The target is a four helix bundle protein from Bacteria candidate phyla.

Target sequence: MLIKDFTDILAWQKAQSLAVSVITMLGKNDDITLKYEIIKAALSVPSAIAAGFERRSQGEFKEFLYLAKAKASEVRTLLLVAKDIQEIDQSTCDDLMSQVEDVSKLTYGFIKTFIDKDKKKKTTEAVA

Starting minibinder: NDDDDDNDATTAIIKRLIKQLRGIVEAILDDDDDDDDEEAEERWRKAMAILGIIERLDLILIKR

A model of the two together, with the target as the first chain:
């Protein structure tokens, strides 16, 4: 509940768990054509959240959170490809997809905290 | 509002609380008019504490 460091952020914790799950479930399987693309995208999610937090800037954090959400969508895309070409089974894909969805929703919840600033900014820039 | 289709008073209450808490975060961070690194860090910590509560409320909605 109390956030003192990026490791306290729930979205980060879920993103870290996703990355660990991807590496654990897929990392030793040499039959997965896109293995390293999936791992790289998965690692980028918690990395982006952590980097955004360390900027200590509301605007920059929002930008990094959008990046994290984009990388989560990349993981989702690559997992669906790996499943469609039958390199991972349905159970593995469903597990990882559920984790991707949680990360994406929590990250978006963080982003929405900063949406009011854009609305306030537009009001300020509108007609005097 | 499309949220009325769910007809879930608990979901509506949680969404309103999240919106109110986001307003408090905005106020804390807009009150940052100072270049003092210690004061800016304290405001950041306070805002992040409230964001932690928002995350927990968001998780409740996700699991519903």
């Amino acid at each position: 509940m109390l956030i003192k460091d990026f490791t306290d952020i729930l979205a980060w914790q879920k993103a870290q768990s996703l990355a660990v799950s991807v590496i654990t479930m897929l990392g030793k399987n040499d039959d997965i054509t896109l293995k390293y693309e999936i791992i790289k995208a998965a690692l980028s999610v918690p990395s982006a959240i952590a980097a955004g937090f360390e900027r200590r800037s509301q605007g920059e954090f929002k930008e990094f959170l959008y990046l994290a959400k984009a990388k989560a969508s990349e993981v989702r895309t690559l997992l669906l490809v790996a499943k469609d070409i039958q390199e991972i089974d349905q159970s593995t894909c469903d597990d990882l997809m559920s984790q991707v969805e949680d990360v994406s929703k929590l990250t978006y919840g963080f982003i929405k905290t900063f949406i009011d600033k854009d609305k306030k900014k537009k009001t300020t820039e509108a007609v005097a | 509002n499309d949220d009325d289709d769910d007809n879930d008073a608990t979901t509506a209450i949680i969404k309103r609380l999240i919106k109110q808490l986001r307003g408090i975060v905005e106020a804390i961070l807009d009150d940052d008019d100072d270049d003092d690194d210690e004061e800016a860090e304290e405001r950041w910590r306070k805002a992040m504490a409230i964001l932690g509560i928002i995350e927990r409320l968001d998780l409740i909605l996700i699991k519903r």

All structures here are computer models, and the binding outcomes are predicted from them rather than measured.

Round 1 makes two replacements in the binder, Leu29 to Thr in helix 1 and Trp44 to Asn in helix 2, and the pair is predicted to destabilize the complex. In the parent, meaning the best design so far, Leu29 rests against target Gln58, while Trp44 lies across target Phe53, Arg56, Ser57 and Phe61. The variant cannot be placed reliably on the target. Losing the broad indole surface is a plausible cause, though either replacement could contribute. The starting design remains the parent.

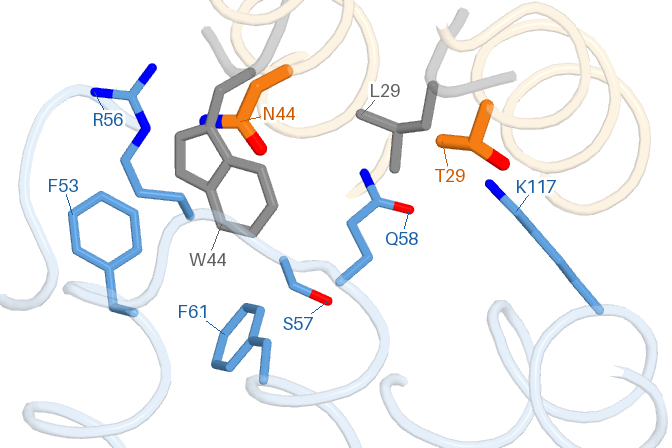
Trp44 to Asn and Leu29 to Thr, with old side chains in gray, new ones in orange, and target residues including Phe53, Arg56, Gln58 and Phe61 in blue. Throughout, dashed lines are the polar contacts of just the one model drawn; the text counts only contacts that most of the models share.

Round 2 changes Glu55 to Ala in helix 2, which is computed to be unfavorable. The glutamate hydrogen-bonds to the backbone of target Leu10 and Ala11 and sits against target Ile9, Leu10 and Phe110. No dependable binding arrangement emerges for the variant, but a methyl group cannot make those bonds, so an anchor is probably lost. Glu55 stays.

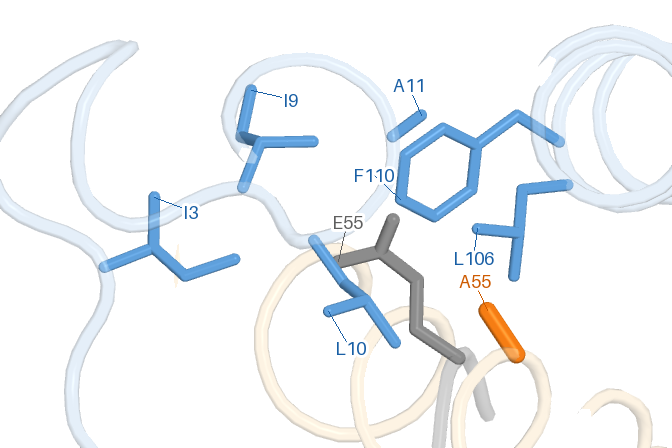
Glu55 to Ala, near target Ile9, Leu10, Ala11 and Phe110.

In round 3, Arg45 to Lys leaves predicted stability essentially unchanged. Neither side chain at this helix 2 position holds a consistent contact with the target, and both are positively charged. The replacement is not adopted.

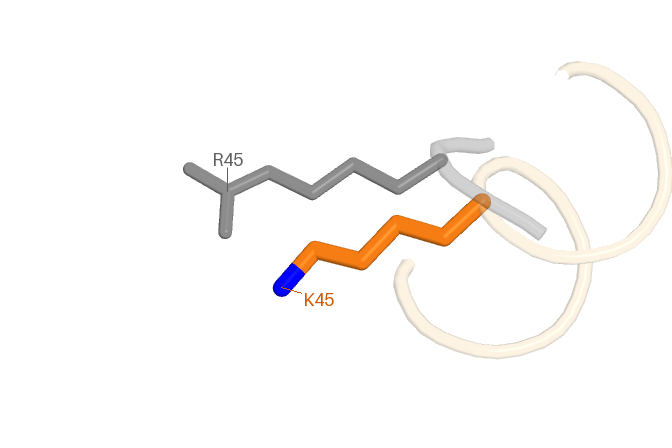
Arg45 to Lys, with no target residue near enough to draw.

Round 4 pairs Val25 to Tyr with Asp30 to Gln, both in helix 1, and the computed effect is unfavorable. In the parent, Val25 meets target Thr113 and Asp30 forms a salt bridge with target Lys120. Tyrosine may be too bulky here, and glutamine lacks the charge for the bridge, but the variant's placement is too uncertain to confirm either idea. Both are discarded.

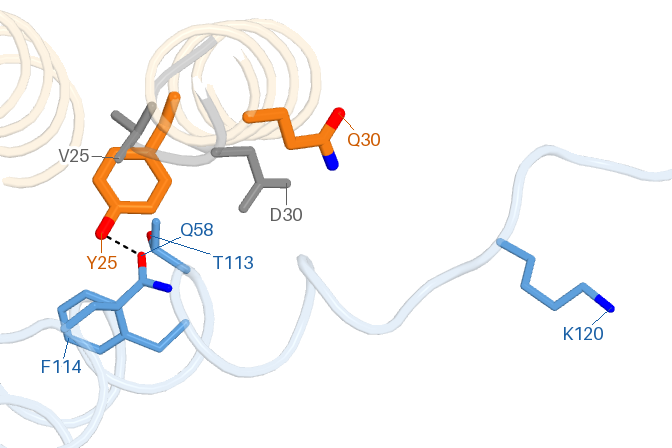
Val25 to Tyr and Asp30 to Gln, with target Gln58, Thr113, Phe114 and Lys120.

Trp44 to Leu and Glu55 to Gln, tried together in round 5, are predicted to destabilize the complex. Again there is no trustworthy model of the new contacts. Leucine offers less surface to target Phe53 and Phe61, and neutral glutamine may be a poorer partner for the target backbone at Leu10 and Ala11. Chemical resemblance apparently falls short at one or both sites, and the parent stands.

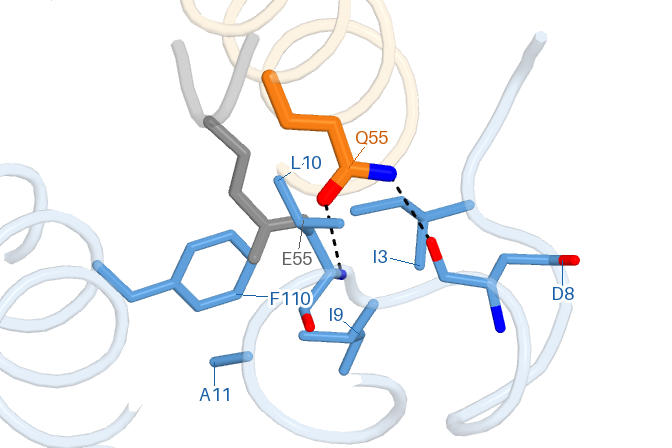
Glu55 to Gln, beside target Ile9, Leu10, Ala11 and Phe110.

Round 6 combines Glu26 to Asn in helix 1 with Leu51 to Tyr in helix 2 and is computed to be about neutral. Asn26 removes a negative charge near target Asp116 and only grazes target Thr113. Leu51 contacts target Phe110, Thr113 and Phe114, whereas Tyr51 keeps the packing with Phe110 and hydrogen-bonds to the target backbone at Gly109 and Phe110. Binder Glu55 also loses touch with that phenylalanine. Gains and losses may cancel, and neither replacement is kept.

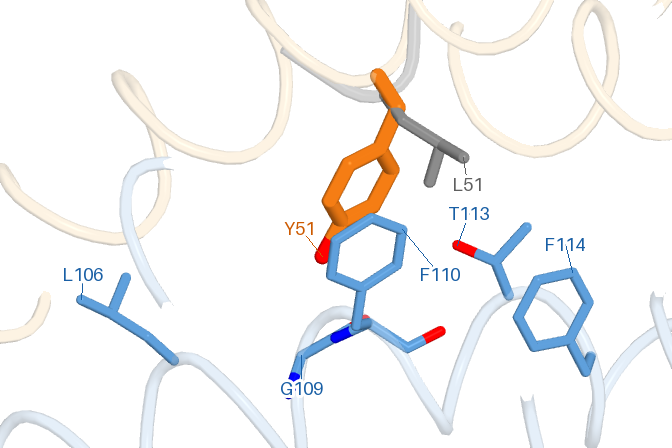
Leu51 to Tyr, among target Gly109, Phe110, Thr113 and Phe114.

Round 7 changes Ala49 to Thr in helix 2 and is predicted to stabilize the complex. Alanine hardly reaches target Leu2 and Ile3, while threonine leans on Leu2 and hydrogen-bonds to the backbone of Ile3. Having both a methyl and a hydroxyl likely suits this loop, which offers nonpolar side chains beside accessible backbone. Elsewhere, binder Asp30 gains a salt bridge to target Lys117, and binder Met48 reaches target Phe61. This design becomes the parent.

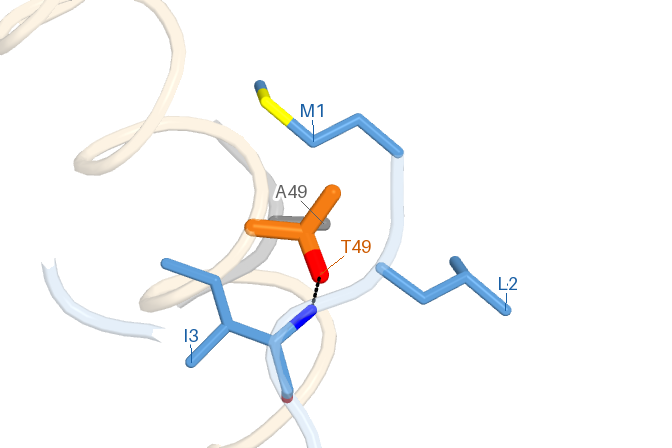
Ala49 to Thr, next to target Met1, Leu2 and Ile3.

Round 8 brings Asp33 to Glu in the binder's connecting loop and Leu59 to Trp in helix 2, a combination computed to be favorable. Position 33 has no lasting target contact with either residue. Leu59 touches only target Leu10, but tryptophan extends to target Lys14, Asp102 and Leu106 as well, making its large ring the likelier contributor. Binder Arg56 also picks up target Leu10, while the bridge from binder Asp30 to target Lys117 disappears. Both replacements carry forward.

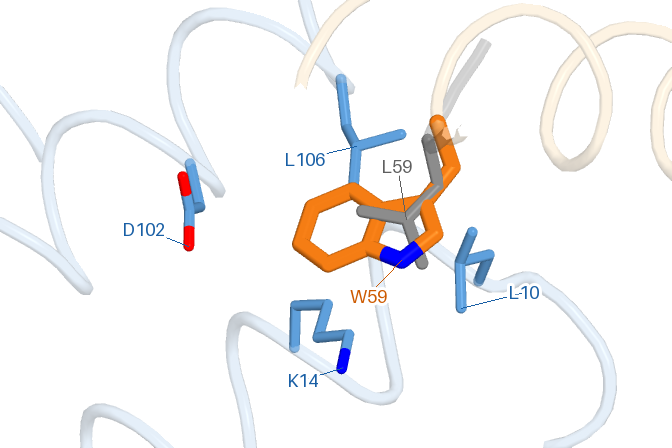
Leu59 to Trp, with target Leu10, Lys14, Asp102 and Leu106.

In round 9, Arg45 to Lys returns alongside Leu51 to Ala, and together they are predicted to stabilize the complex. Arg45 only brushes target Ile3 and Lys4, whereas Lys45 settles against Lys4. Ala51 keeps target Phe110 but gives up Thr113 and Phe114, and binder Arg56 gains a hydrogen bond to the backbone of target Asp8. A smaller residue at 51 may let helix 2 seat differently, although the contacts do not clearly explain the gain. Both join the parent.

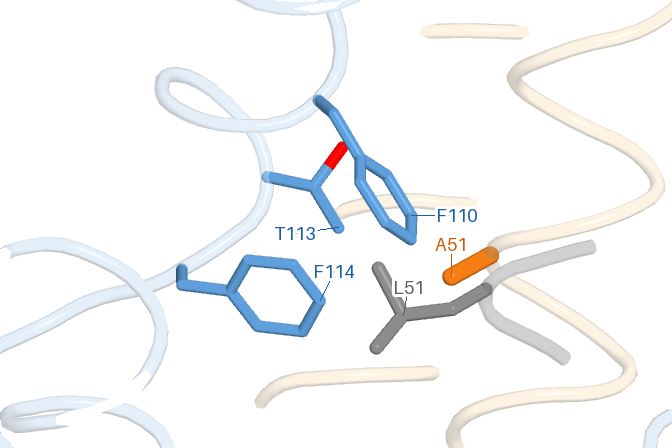
Leu51 to Ala, facing target Phe110, Thr113 and Phe114.

Round 10 tests Glu41 to Gln in helix 2, which is computed to be strongly unfavorable. Glu41 forms a salt bridge with target Arg56, and glutamine makes only glancing contact there. The two side chains are nearly the same size and nothing else is replaced, so the negative charge is very likely what matters. The parent keeps Glu41.

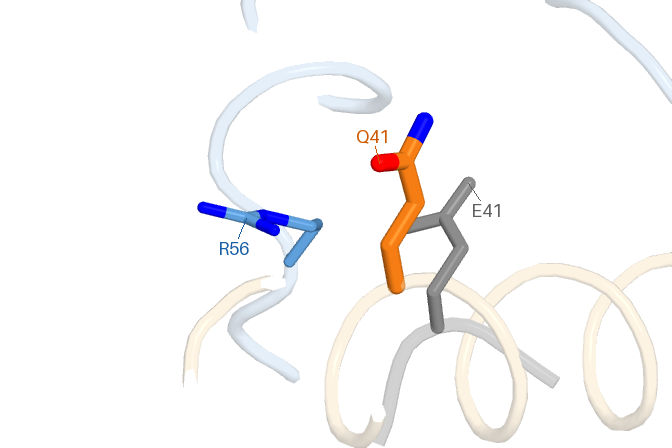
Glu41 to Gln, opposite target Arg56.

Trp59 to Leu, in round 11, is predicted to destabilize the complex. Leucine holds on to target Leu10 and Leu106 but no longer reaches Lys14 or Asp102, and binder Arg56 loses its bond to target Asp8. This reversal isolates position 59 and supports tryptophan as a source of the gain in round 8. Trp59 is retained.

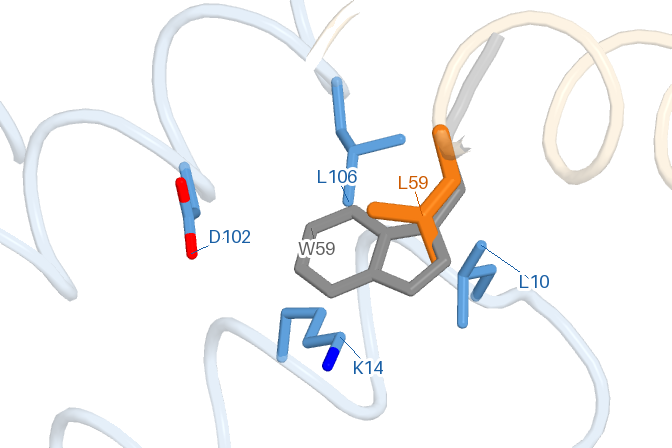
Trp59 to Leu, near target Leu10, Lys14, Asp102 and Leu106.

Round 12 makes Glu26 to Asp and Lys45 to Arg, with no appreciable change in computed stability. Position 26 trades contact with target Ile115 for target Lys117. Position 45 leaves target Lys4 and brings its positive charge near target Arg56. Both sites seem to tolerate a replacement of the same charge, which, with round 3, hints that Ala51 matters more than Lys45 in round 9. The parent is unchanged.

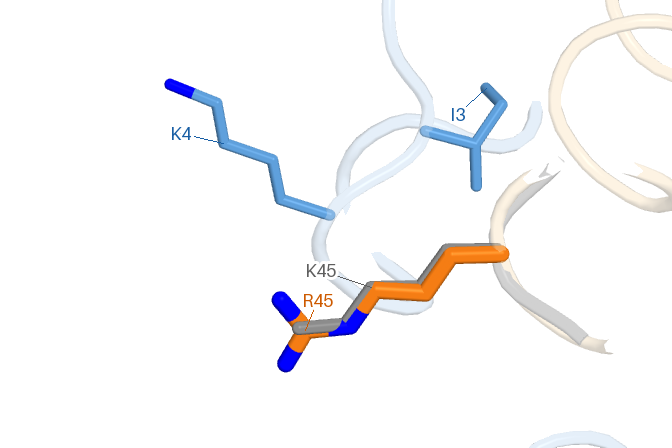
Lys45 to Arg, with target Ile3 and Lys4.

Round 13 couples Met48 to Phe with Trp59 to Glu, both in helix 2, and is predicted to destabilize the complex severely. Met48 nestles among target Ile3, Phe53, Phe61 and Phe114, and phenylalanine adds target Ile9 and Phe110. Glu59 keeps target Leu10 and forms a salt bridge with Lys14, but drops Asp102 and Leu106. Binder Trp44 gains a hydrogen bond to the backbone of target Phe53, while binder Arg56 and Lys63 lose their links to target Asp8 and Asp102, respectively. The rigid phenyl ring may crowd its site, or the glutamate may cost too much packing and repel target Asp102. The effects cannot be separated, and neither replacement is kept.

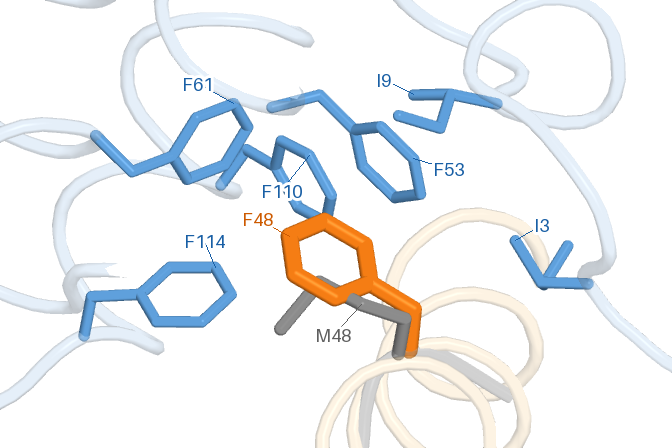
Met48 to Phe, among target Ile3, Ile9, Phe53, Phe61, Phe110 and Phe114.

In round 14, Asp58 to Leu in helix 2 is computed to be favorable. The aspartate only skims target Lys105 and Gly109, while leucine fits against target Leu106 and Gly109. Glycine leaves room on a helix surface, and a nonpolar side chain can probably cover it without the cost of stripping water from a carboxylate. Binder Arg22 also no longer sits close to the like charge of target Lys112, though binder Arg56 loses its bond to target Asp8. Leu58 enters the parent.

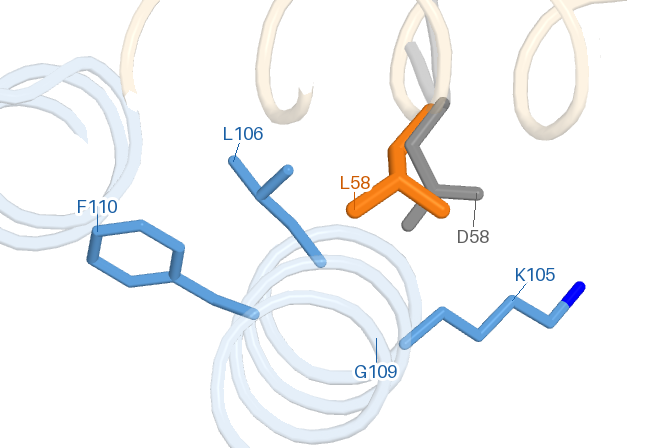
Asp58 to Leu, beside target Lys105, Leu106, Gly109 and Phe110.

Round 15 changes Asn1 to Ser and is predicted to make little difference. This residue begins the binder's N-terminal loop and has no persistent target contact in either form. Asn1 stays.

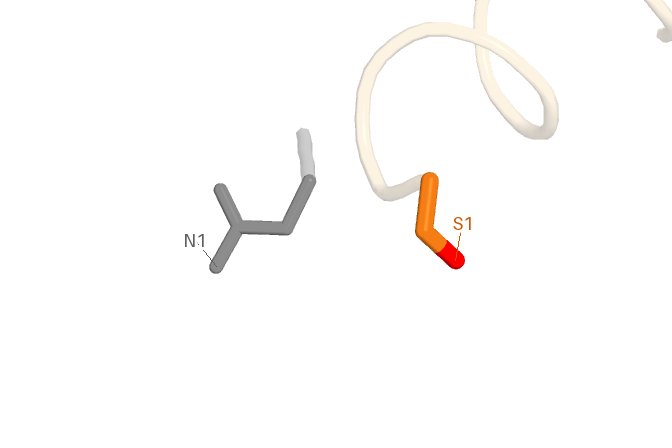
Asn1 to Ser, with the old binder overlaid on the new pose and no target residue close enough to show.

Round 16 joins Val25 to Ser with Thr49 to Asp, and the computed result is highly unfavorable. Serine loses most of valine's contact with target Thr113. Asp49 keeps threonine's contacts and adds packing with target Met1 and a hydrogen bond to the backbone of target Leu2. Binder Lys45, Met48 and Ile54 also gain contacts with target Met1, Ile9 and Thr113, respectively. Lost packing at 25 or partial burial of a charge at 49 may outweigh these additions, but the contacts do not settle it. Both replacements are dropped.

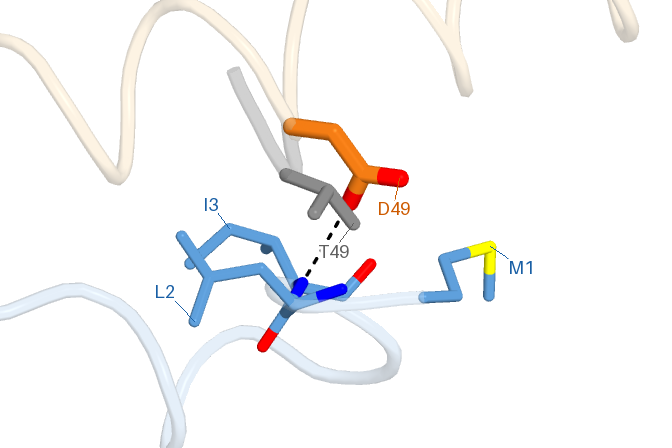
Thr49 to Asp, next to target Met1, Leu2 and Ile3.

The best design overall comes from round 14. It carries Asp33 to Glu, Arg45 to Lys, Ala49 to Thr, Leu51 to Ala, Asp58 to Leu and Leu59 to Trp. Its interface is modeled with confidence, and the complex is predicted to be far more stable than the starting one.

Final sequence: NDDDDDNDATTAIIKRLIKQLRGIVEAILDDDEDDDDEEAEERWKKAMTIAGIIERLLWILIKR

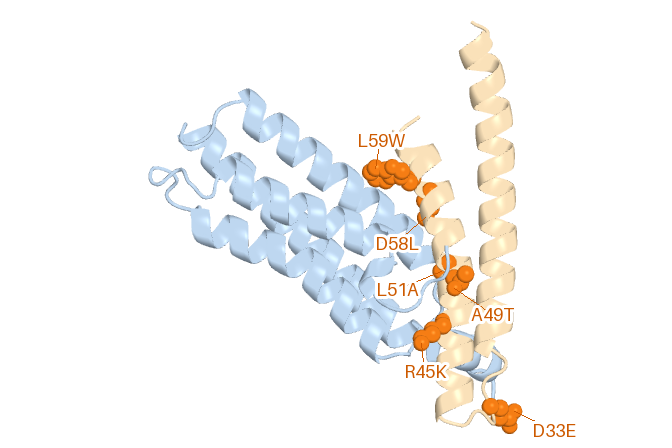
The whole final complex, with the target in pale blue, the binder in pale orange and side chains that differ from the start as orange spheres.

Against this target, the predictions favor a binder whose helix 2 carries most of the interface. Single replacements give the firmest guidance: a negative charge at 41 for target Arg56, threonine at 49 for target Leu2 and Ile3, glutamate at 55 for the backbone of target Leu10 and Ala11, leucine at 58 over target Leu106 and Gly109, and a broad tryptophan at 59 across target Leu10, Lys14 and Asp102.

Paired replacements suggest, less firmly, a large aromatic at 44 and a flexible methionine at 48 against target Phe53 and Phe61, a small residue at 51 facing target Phe110, and a compact nonpolar one at 25 on target Thr113. Binder positions 1, 26 and 45 look tolerant of the modest changes tried. The predictions argue against neutralizing binder Glu41, trimming Glu55, or shrinking either interface tryptophan. They also argue against choosing a design for its added contacts alone, since the variants carrying Phe48 or Asp49 gain new ones and are still computed to be much less stable.